Biochemist: The target is the Phage-Barnase-EndoU-ColicinE5/D-RelE like nuclease 2 domain-containing protein from a Candidatus Aenigmatarchaeota archaeon.

Target sequence: MHLFKDKFGRNIRLTEERLQHIITDHPELLKPTGKIEETLMFPSIVIKSEDDPYVWLYYRPYKVFTRQKSFLLVIVKISNGEGFAITAFFVKNLQKGEVVWKA

Starting binder sequence: QDAEQLLQRAYMLVDTLEFSEDNPEAKKRLRKLKKFLKKKKSGKKSKKIYKKILKVLSKYSKKLQ

Structure prediction before any mutation:
């Protein structure tokens, strides 16, 4: 079990099962635990999903060898002032939604 | 939105729904769709297909809320 603080001071849980899911589905994400922690604490933008307002999308830019995908997206389900990390992977673009924080 | 953006949104949505779904048969169907979308990340892209998938997934998501 990994426990991280997000930008808003909330505790975000990352289970070993979710970490293994991320590693299996997104092997291109090197050093996933460290990048997930950085993205939760120091996002460039945080968006509430249009599909579920309790799903929060944390984006942080990372340099990649190519310029195909430039943001790490960490997807968190918020409940009772706490969060659960569902998954993480690199994306090119921000999803539409309510911007709740921007650097 | 181009086909890449629609595919990424569809993948994110199906992954989130599969995590939230309690019914094992529904989870299995969502896993199959996720595998299909992951395969398409490295293949040909179809904007029309992804729009249809997103419409179904968005409607399904509202039922689970």
């Amino acid at each position: 079990m990994h426990l991280f603080k997000d930008k808003f001071g909330r505790n975000i849980r990352l289970t070993e099962e979710r970490l293994q899911h991320i590693i299996t589905d997104h092997p291109e994400l090197l050093k996933p635990t460290g990048k997930i922690e950085e993205t939760l604490m120091f996002p460039s933008i945080v968006i509430k999903s249009e599909d579920d307002p309790y799903v929060w999308l944390y984006y942080r830019p990372y340099k990649v060898f190519t310029r195909q995908k430039s943001f790490l997206l960490v997807i968190v389900k918020i409940s009772n002032g706490e969060g659960f990390a569902i998954t993480a992977f690199f994306v090119k673009n921000l999803q539409k939604g309510e911007v709740v924080w921007k650097a | 939105q181009d086909a890449e953006q629609l595919l990424q949104r569809a993948y994110m949505l199906v992954d989130t729904l599969e995590f939230s779904e309690d019914n094992p048969e529904a989870k299995k169907r969502l896993r199959k769709l996720k595998k299909f979308l992951k395969k398409k990340k490295s293949g040909k892209k179809s904007k029309k297909i992804y729009k249809k998938i997103l419409k179904v997934l968005s409607k399904y998501s509202k039922k689970l809320q």

Structural biologist: Every structure and binding outcome here is predicted from models of the complex, not measured.

Biochemist: The starting binder is our template. Its K38, in helix 2, touches target D25 and hydrogen-bonds to that residue's backbone. Would switching to K38S improve binding?

Structural biologist: No, it's predicted to be a lateral move. Serine makes no lasting contact, and binder Y11 loses its hydrogen bond to D25, so both interactions seem dispensable.

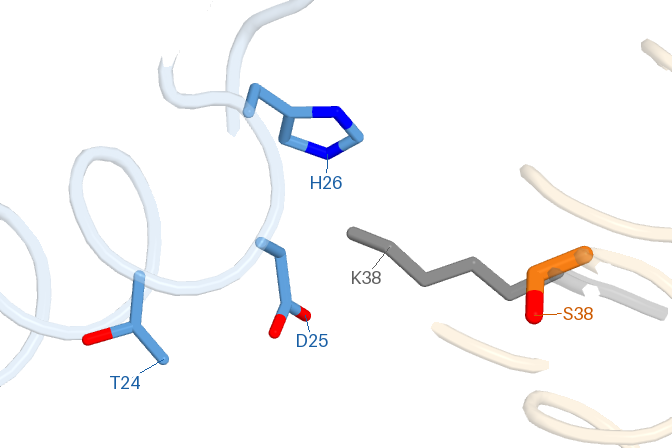
K38S near target T24, D25 and H26, with the old side chain gray, the new one orange and target residues blue. In every panel, a dashed line is a polar contact in that particular model; a bond that most other predictions lack is treated as absent in the text.

Biochemist: Binder L13, in helix 1, rests against target D51. With L13N, would binding get stronger?

Structural biologist: No, modelled binding stays about the same. Asparagine keeps that contact and adds a hydrogen bond to D51. Losses elsewhere, including binder S61's bond to the D51 backbone, may offset it.

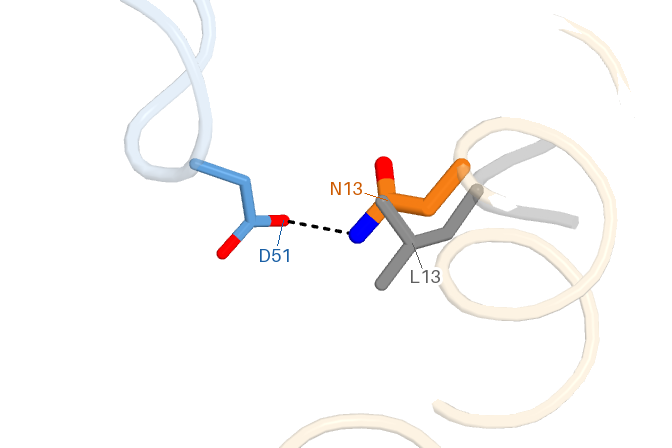
L13N beside target D51.

Biochemist: In helix 1, R9 forms a salt bridge with target D51 and touches Q95, while M12 lies against target L57, I75 and Q95. Is R9Y+M12F likely to strengthen binding?

Structural biologist: No, it probably weakens it. The model cannot place this mutant reliably. Losing the charge pair or crowding the surface with a rigid ring could be responsible, but the pair doesn't separate them.

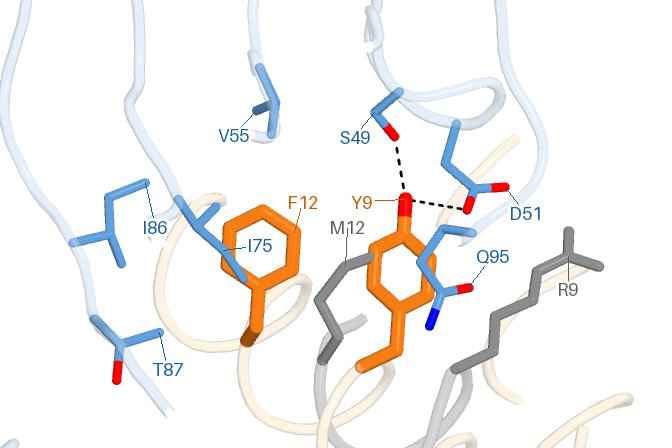
R9Y+M12F with target residues including D51, I75 and Q95.

Biochemist: S61, in helix 3, hydrogen-bonds to the backbone of target D51. Does S61H gain or lose affinity?

Structural biologist: Neither; predicted affinity is conserved. Histidine keeps that bond and adds one to target D52. However, binder D15 loses its bond to target H21, among other shifts, so gains and losses may cancel.

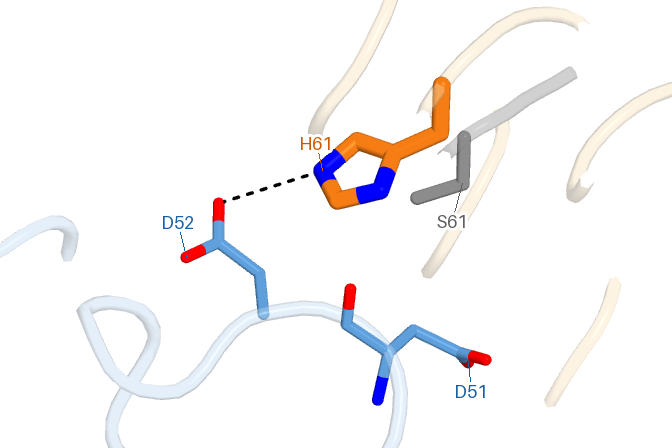
S61H beside target D51 and D52.

Biochemist: F19, in helix 1, sits against target R18, F84 and I86. What is your best estimate for F19N?

Structural biologist: It weakens binding, by this estimate, and no dependable arrangement of the complex emerges. A small polar amide is presumably a poor substitute for a ring covering that largely hydrophobic patch.

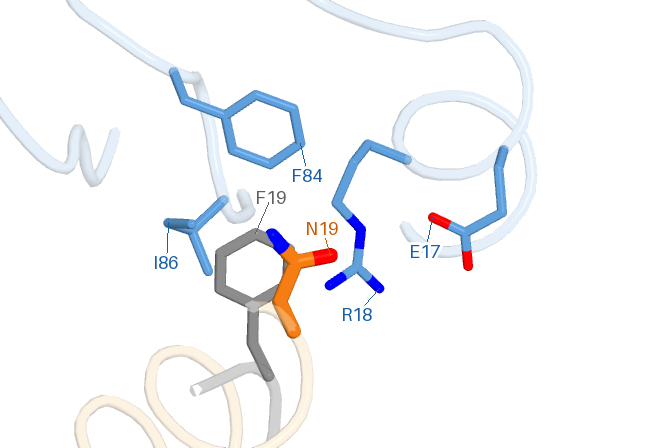
F19N near target R18, F84 and I86.

Biochemist: Y11, in helix 1, hydrogen-bonds to target D25 and touches H26 and F89. Would Y11W be an improvement on the template?

Structural biologist: No, the prediction is a sideways step. Tryptophan leans on D25 and F89 without the hydrogen bond, and binder F19 loses touch with target R18. A bigger ring apparently buys nothing here.

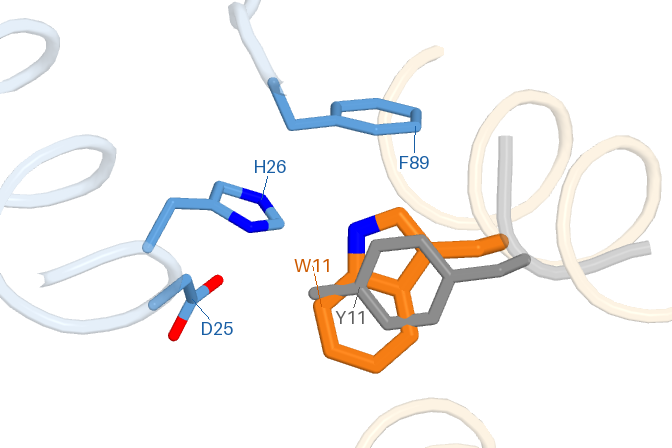
Y11W near target D25, H26 and F89.

Biochemist: If that same tyrosine beside target D25, H26 and F89 changed to arginine, Y11R, would binding get stronger?

Structural biologist: No, it's expected to stay about the same. Arginine finds no stable partner, even with acidic D25 nearby, while binder M12 picks up target L73. The tyrosine's contacts seem to contribute little.

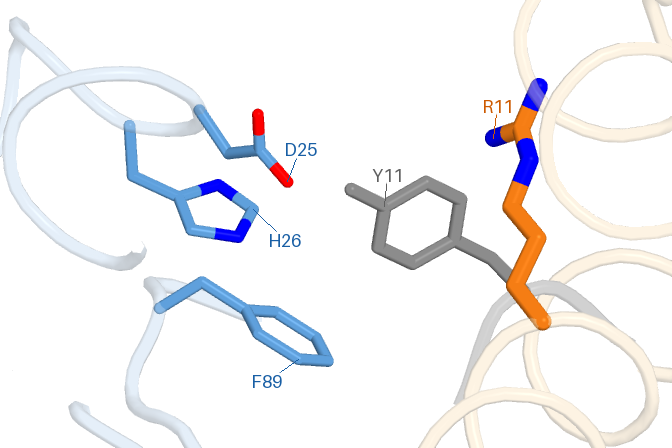
Y11R near target D25, H26 and F89.

Biochemist: In helix 1, Q5 touches target N93, and L13 touches target D51. Is Q5E+L13I likely to strengthen binding?

Structural biologist: No, it probably weakens it, and the binder's placement becomes uncertain. Isoleucine's branching near the backbone might fit poorly, or the new charge might be unwelcome. Neither change can be singled out.

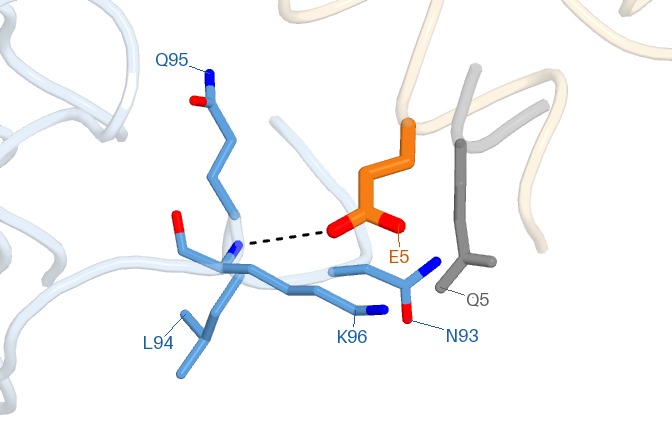
Q5E near target N93, L94, Q95 and K96.

Biochemist: Take Q5 again, against target N93, and F19, against target R18, F84 and I86. Does Q5M+F19Y gain or lose affinity?

Structural biologist: Neither, in the model. Methionine touches N93 and Q95. Tyrosine keeps F84 and I86, suggesting another aromatic ring can serve, while target R18 now forms a salt bridge with binder D15. Binder S61 and Q65 lose their bonds to the target's D51 backbone.

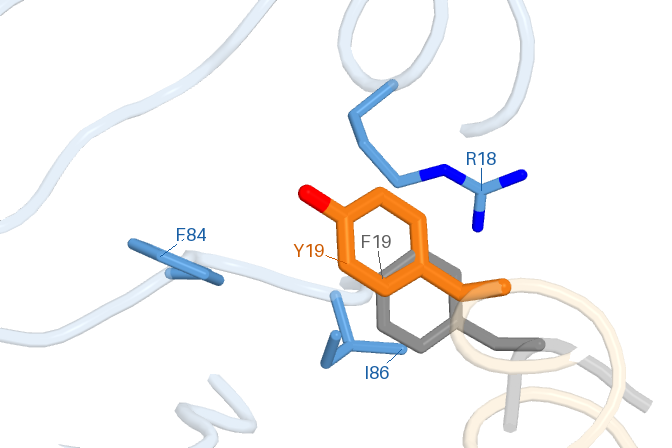
F19Y near target R18, F84 and I86.

Biochemist: Q1, at the binder's tip, only grazes target K96, and F19 covers the target's R18, F84 and I86 patch. How would you estimate Q1M+F19Y?

Structural biologist: Weaker, by this estimate, with no trustworthy binding mode. The contacts don't explain it, since Q1 hardly participates. Tyrosine was tolerated alongside Q5M, so its acceptability may depend on the accompanying change.

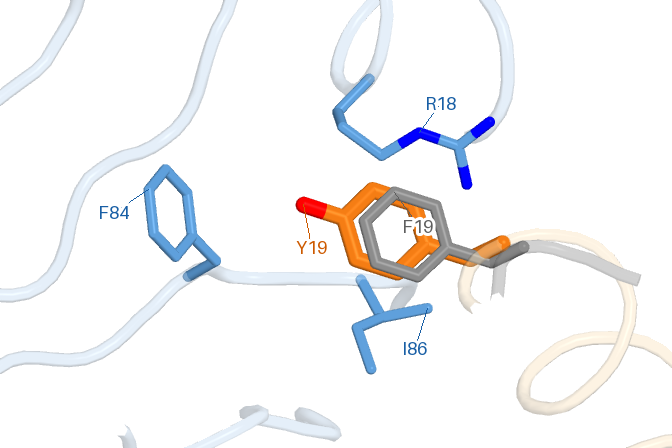
F19Y, from the Q1M+F19Y mutant, with target R18, F84 and I86.

Biochemist: Would F19S, replacing that ring against target R18, F84 and I86, improve on the template?

Structural biologist: No, it's a predicted setback, and the model fails to settle on a complex. As with asparagine, a small polar side chain probably leaves the hydrophobic patch uncovered.

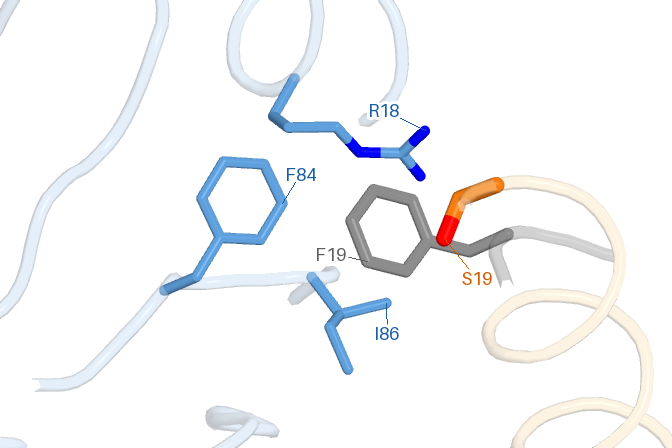
F19S near target R18, F84 and I86.

Biochemist: S58, in helix 3, just brushes target D51. Would S58N make binding stronger?

Structural biologist: No, computed binding is about the same. Asparagine hydrogen-bonds to D51, but binder S61 and Q65 lose their bonds to its backbone. It looks like an exchange of partners around one aspartate.

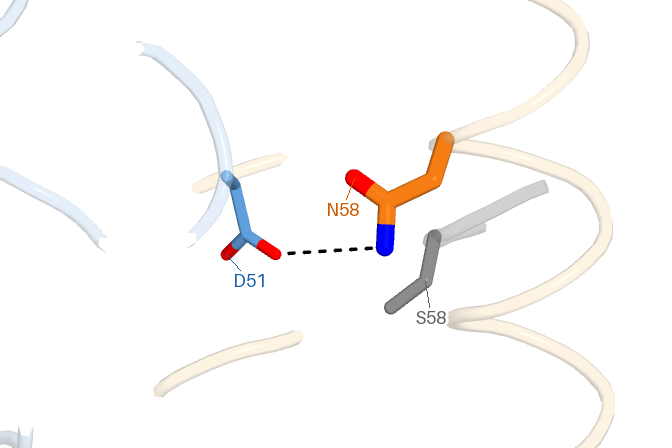
S58N beside target D51.

Biochemist: Back to K38, which touches target D25 and bonds to its backbone. Is K38E likely to strengthen binding?

Structural biologist: No, it's probably neutral. Glutamate puts a like charge near D25, and binder Y11 loses its bond there. Since serine is tolerated too, this position probably matters little.

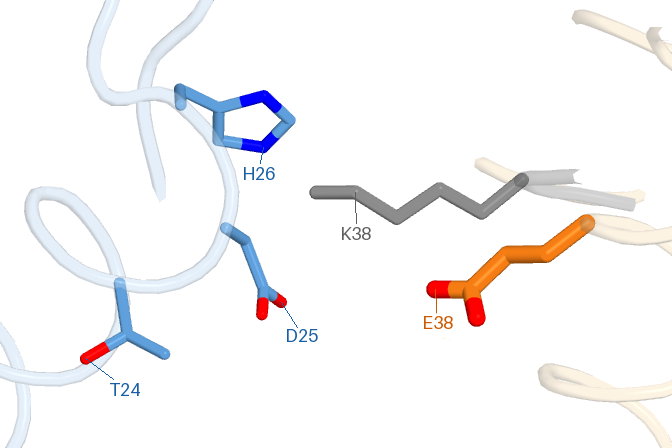
K38E near target T24, D25 and H26.

Biochemist: R9 pairs with target D51 and touches Q95. Does R9F gain or lose affinity?

Structural biologist: It loses predicted affinity, and no convincing complex forms in the model. Phenylalanine cannot balance the aspartate's charge. Both mutants that replace R9 fare worse, which suggests the salt bridge is an anchor.

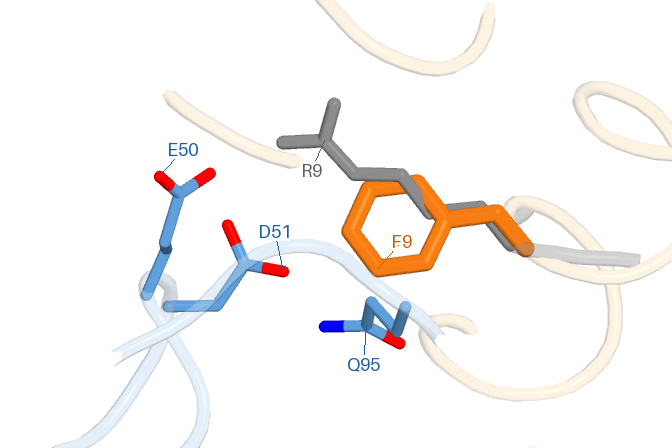
R9F laid onto the template's pose, near target E50, D51 and Q95.

Biochemist: L13 rests against target D51. Would you estimate that L13A strengthens, weakens or preserves binding?

Structural biologist: Weakens, by this estimate, leaving the docking unresolved. Alanine may be too short to reach D51, which both leucine and asparagine do. Size may not be everything, since the isoleucine-containing pair also fared worse.

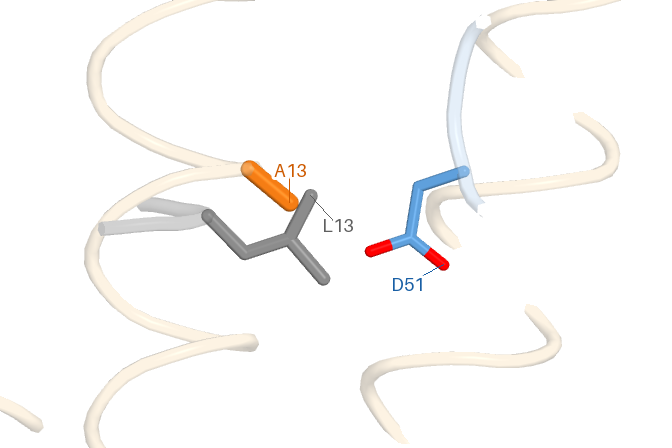
L13A beside target D51.

Biochemist: D15, in helix 1, hydrogen-bonds to target H21 and sits near the like charge of target D25. Would D15E improve on the template?

Structural biologist: Yes, it's a large predicted improvement, and it becomes the template. Glutamate bonds to both target H21 and H26 and touches T87. The extra methylene probably lets the carboxylate reach between the histidines. That seems to outweigh the continuing proximity to D25 and the loss of binder Y11's bond to it.

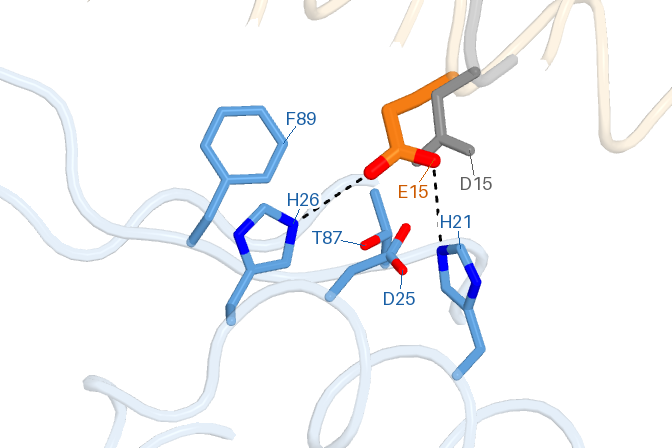
D15E among target H21, D25, H26, T87 and F89.

Biochemist: M12 lies against target L57, I75 and Q95. If the template also carried M12I, would binding get stronger?

Structural biologist: Yes, it's predicted to get stronger, so we carry this change forward too. Isoleucine keeps I75 and Q95 and trades L57 for target L73. A compact, less flexible hydrophobic side chain may sit more snugly on these strands.

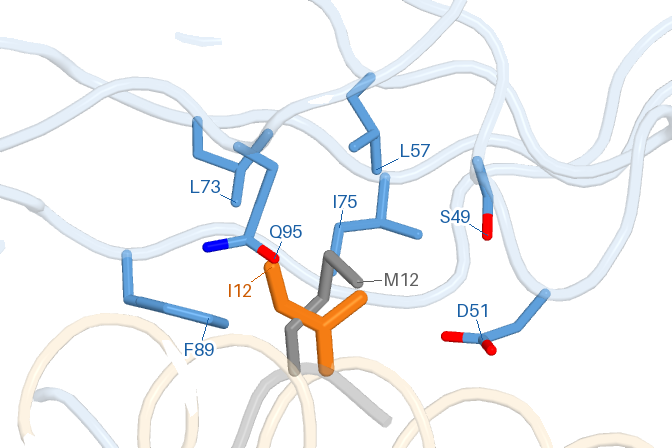
M12I with target residues including L57, L73, I75 and Q95.

Biochemist: In this template's helix 1, Q8 touches target V91 and Q95, and Y11 touches target H26 and F89. Is Q8E+Y11E likely to strengthen binding?

Structural biologist: Yes, likely, and it becomes the template. E8 touches V91 and hydrogen-bonds to target N93 and to the backbone of K92 and N93. Binder E4 gains a salt bridge with K92, while E11 has no persistent partner. A carboxylate accepting backbone hydrogen bonds from that loop is a plausible explanation, but neither change is tested alone.

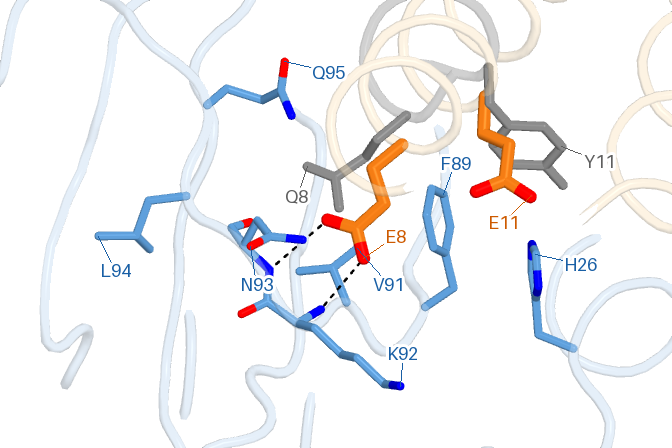
Q8E+Y11E with target residues including H26, F89, V91, K92 and N93.

Biochemist: Which design is best overall?

Structural biologist: The one with Q8E+Y11E+M12I+D15E. It is predicted to bind far better than the starting binder, and its interface is modelled with confidence.

Final binder sequence: QDAEQLLERAEILVETLEFSEDNPEAKKRLRKLKKFLKKKKSGKKSKKIYKKILKVLSKYSKKLQ

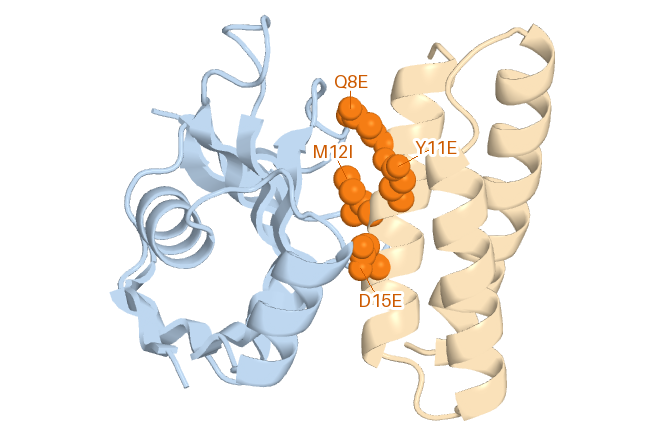
The whole final complex, with the target pale blue, the binder pale orange and the changed side chains as orange spheres.

Biochemist: So what does this target want from a binder?

Structural biologist: The predictions favor an interface carried mainly by helix 1. Binder position 15 does best with glutamate, long enough to reach target H21 and H26. Position 12 suits a compact hydrophobe such as isoleucine against target L73 and I75. Position 19 wants an aromatic ring over target F84 and I86, most dependably phenylalanine. Beside target D51, the models favor arginine at position 9 and leucine or asparagine at 13. Glutamate at 8 appears to suit the target's K92 and N93 loop, though that evidence comes paired with Y11E.

They disfavor small polar residues at 19, aromatics in place of R9, and alanine at 13. Positions 11 and 38 look permissive, and new hydrogen bonds from 58 or 61 to the target's D51 and D52 loop bring no predicted gain.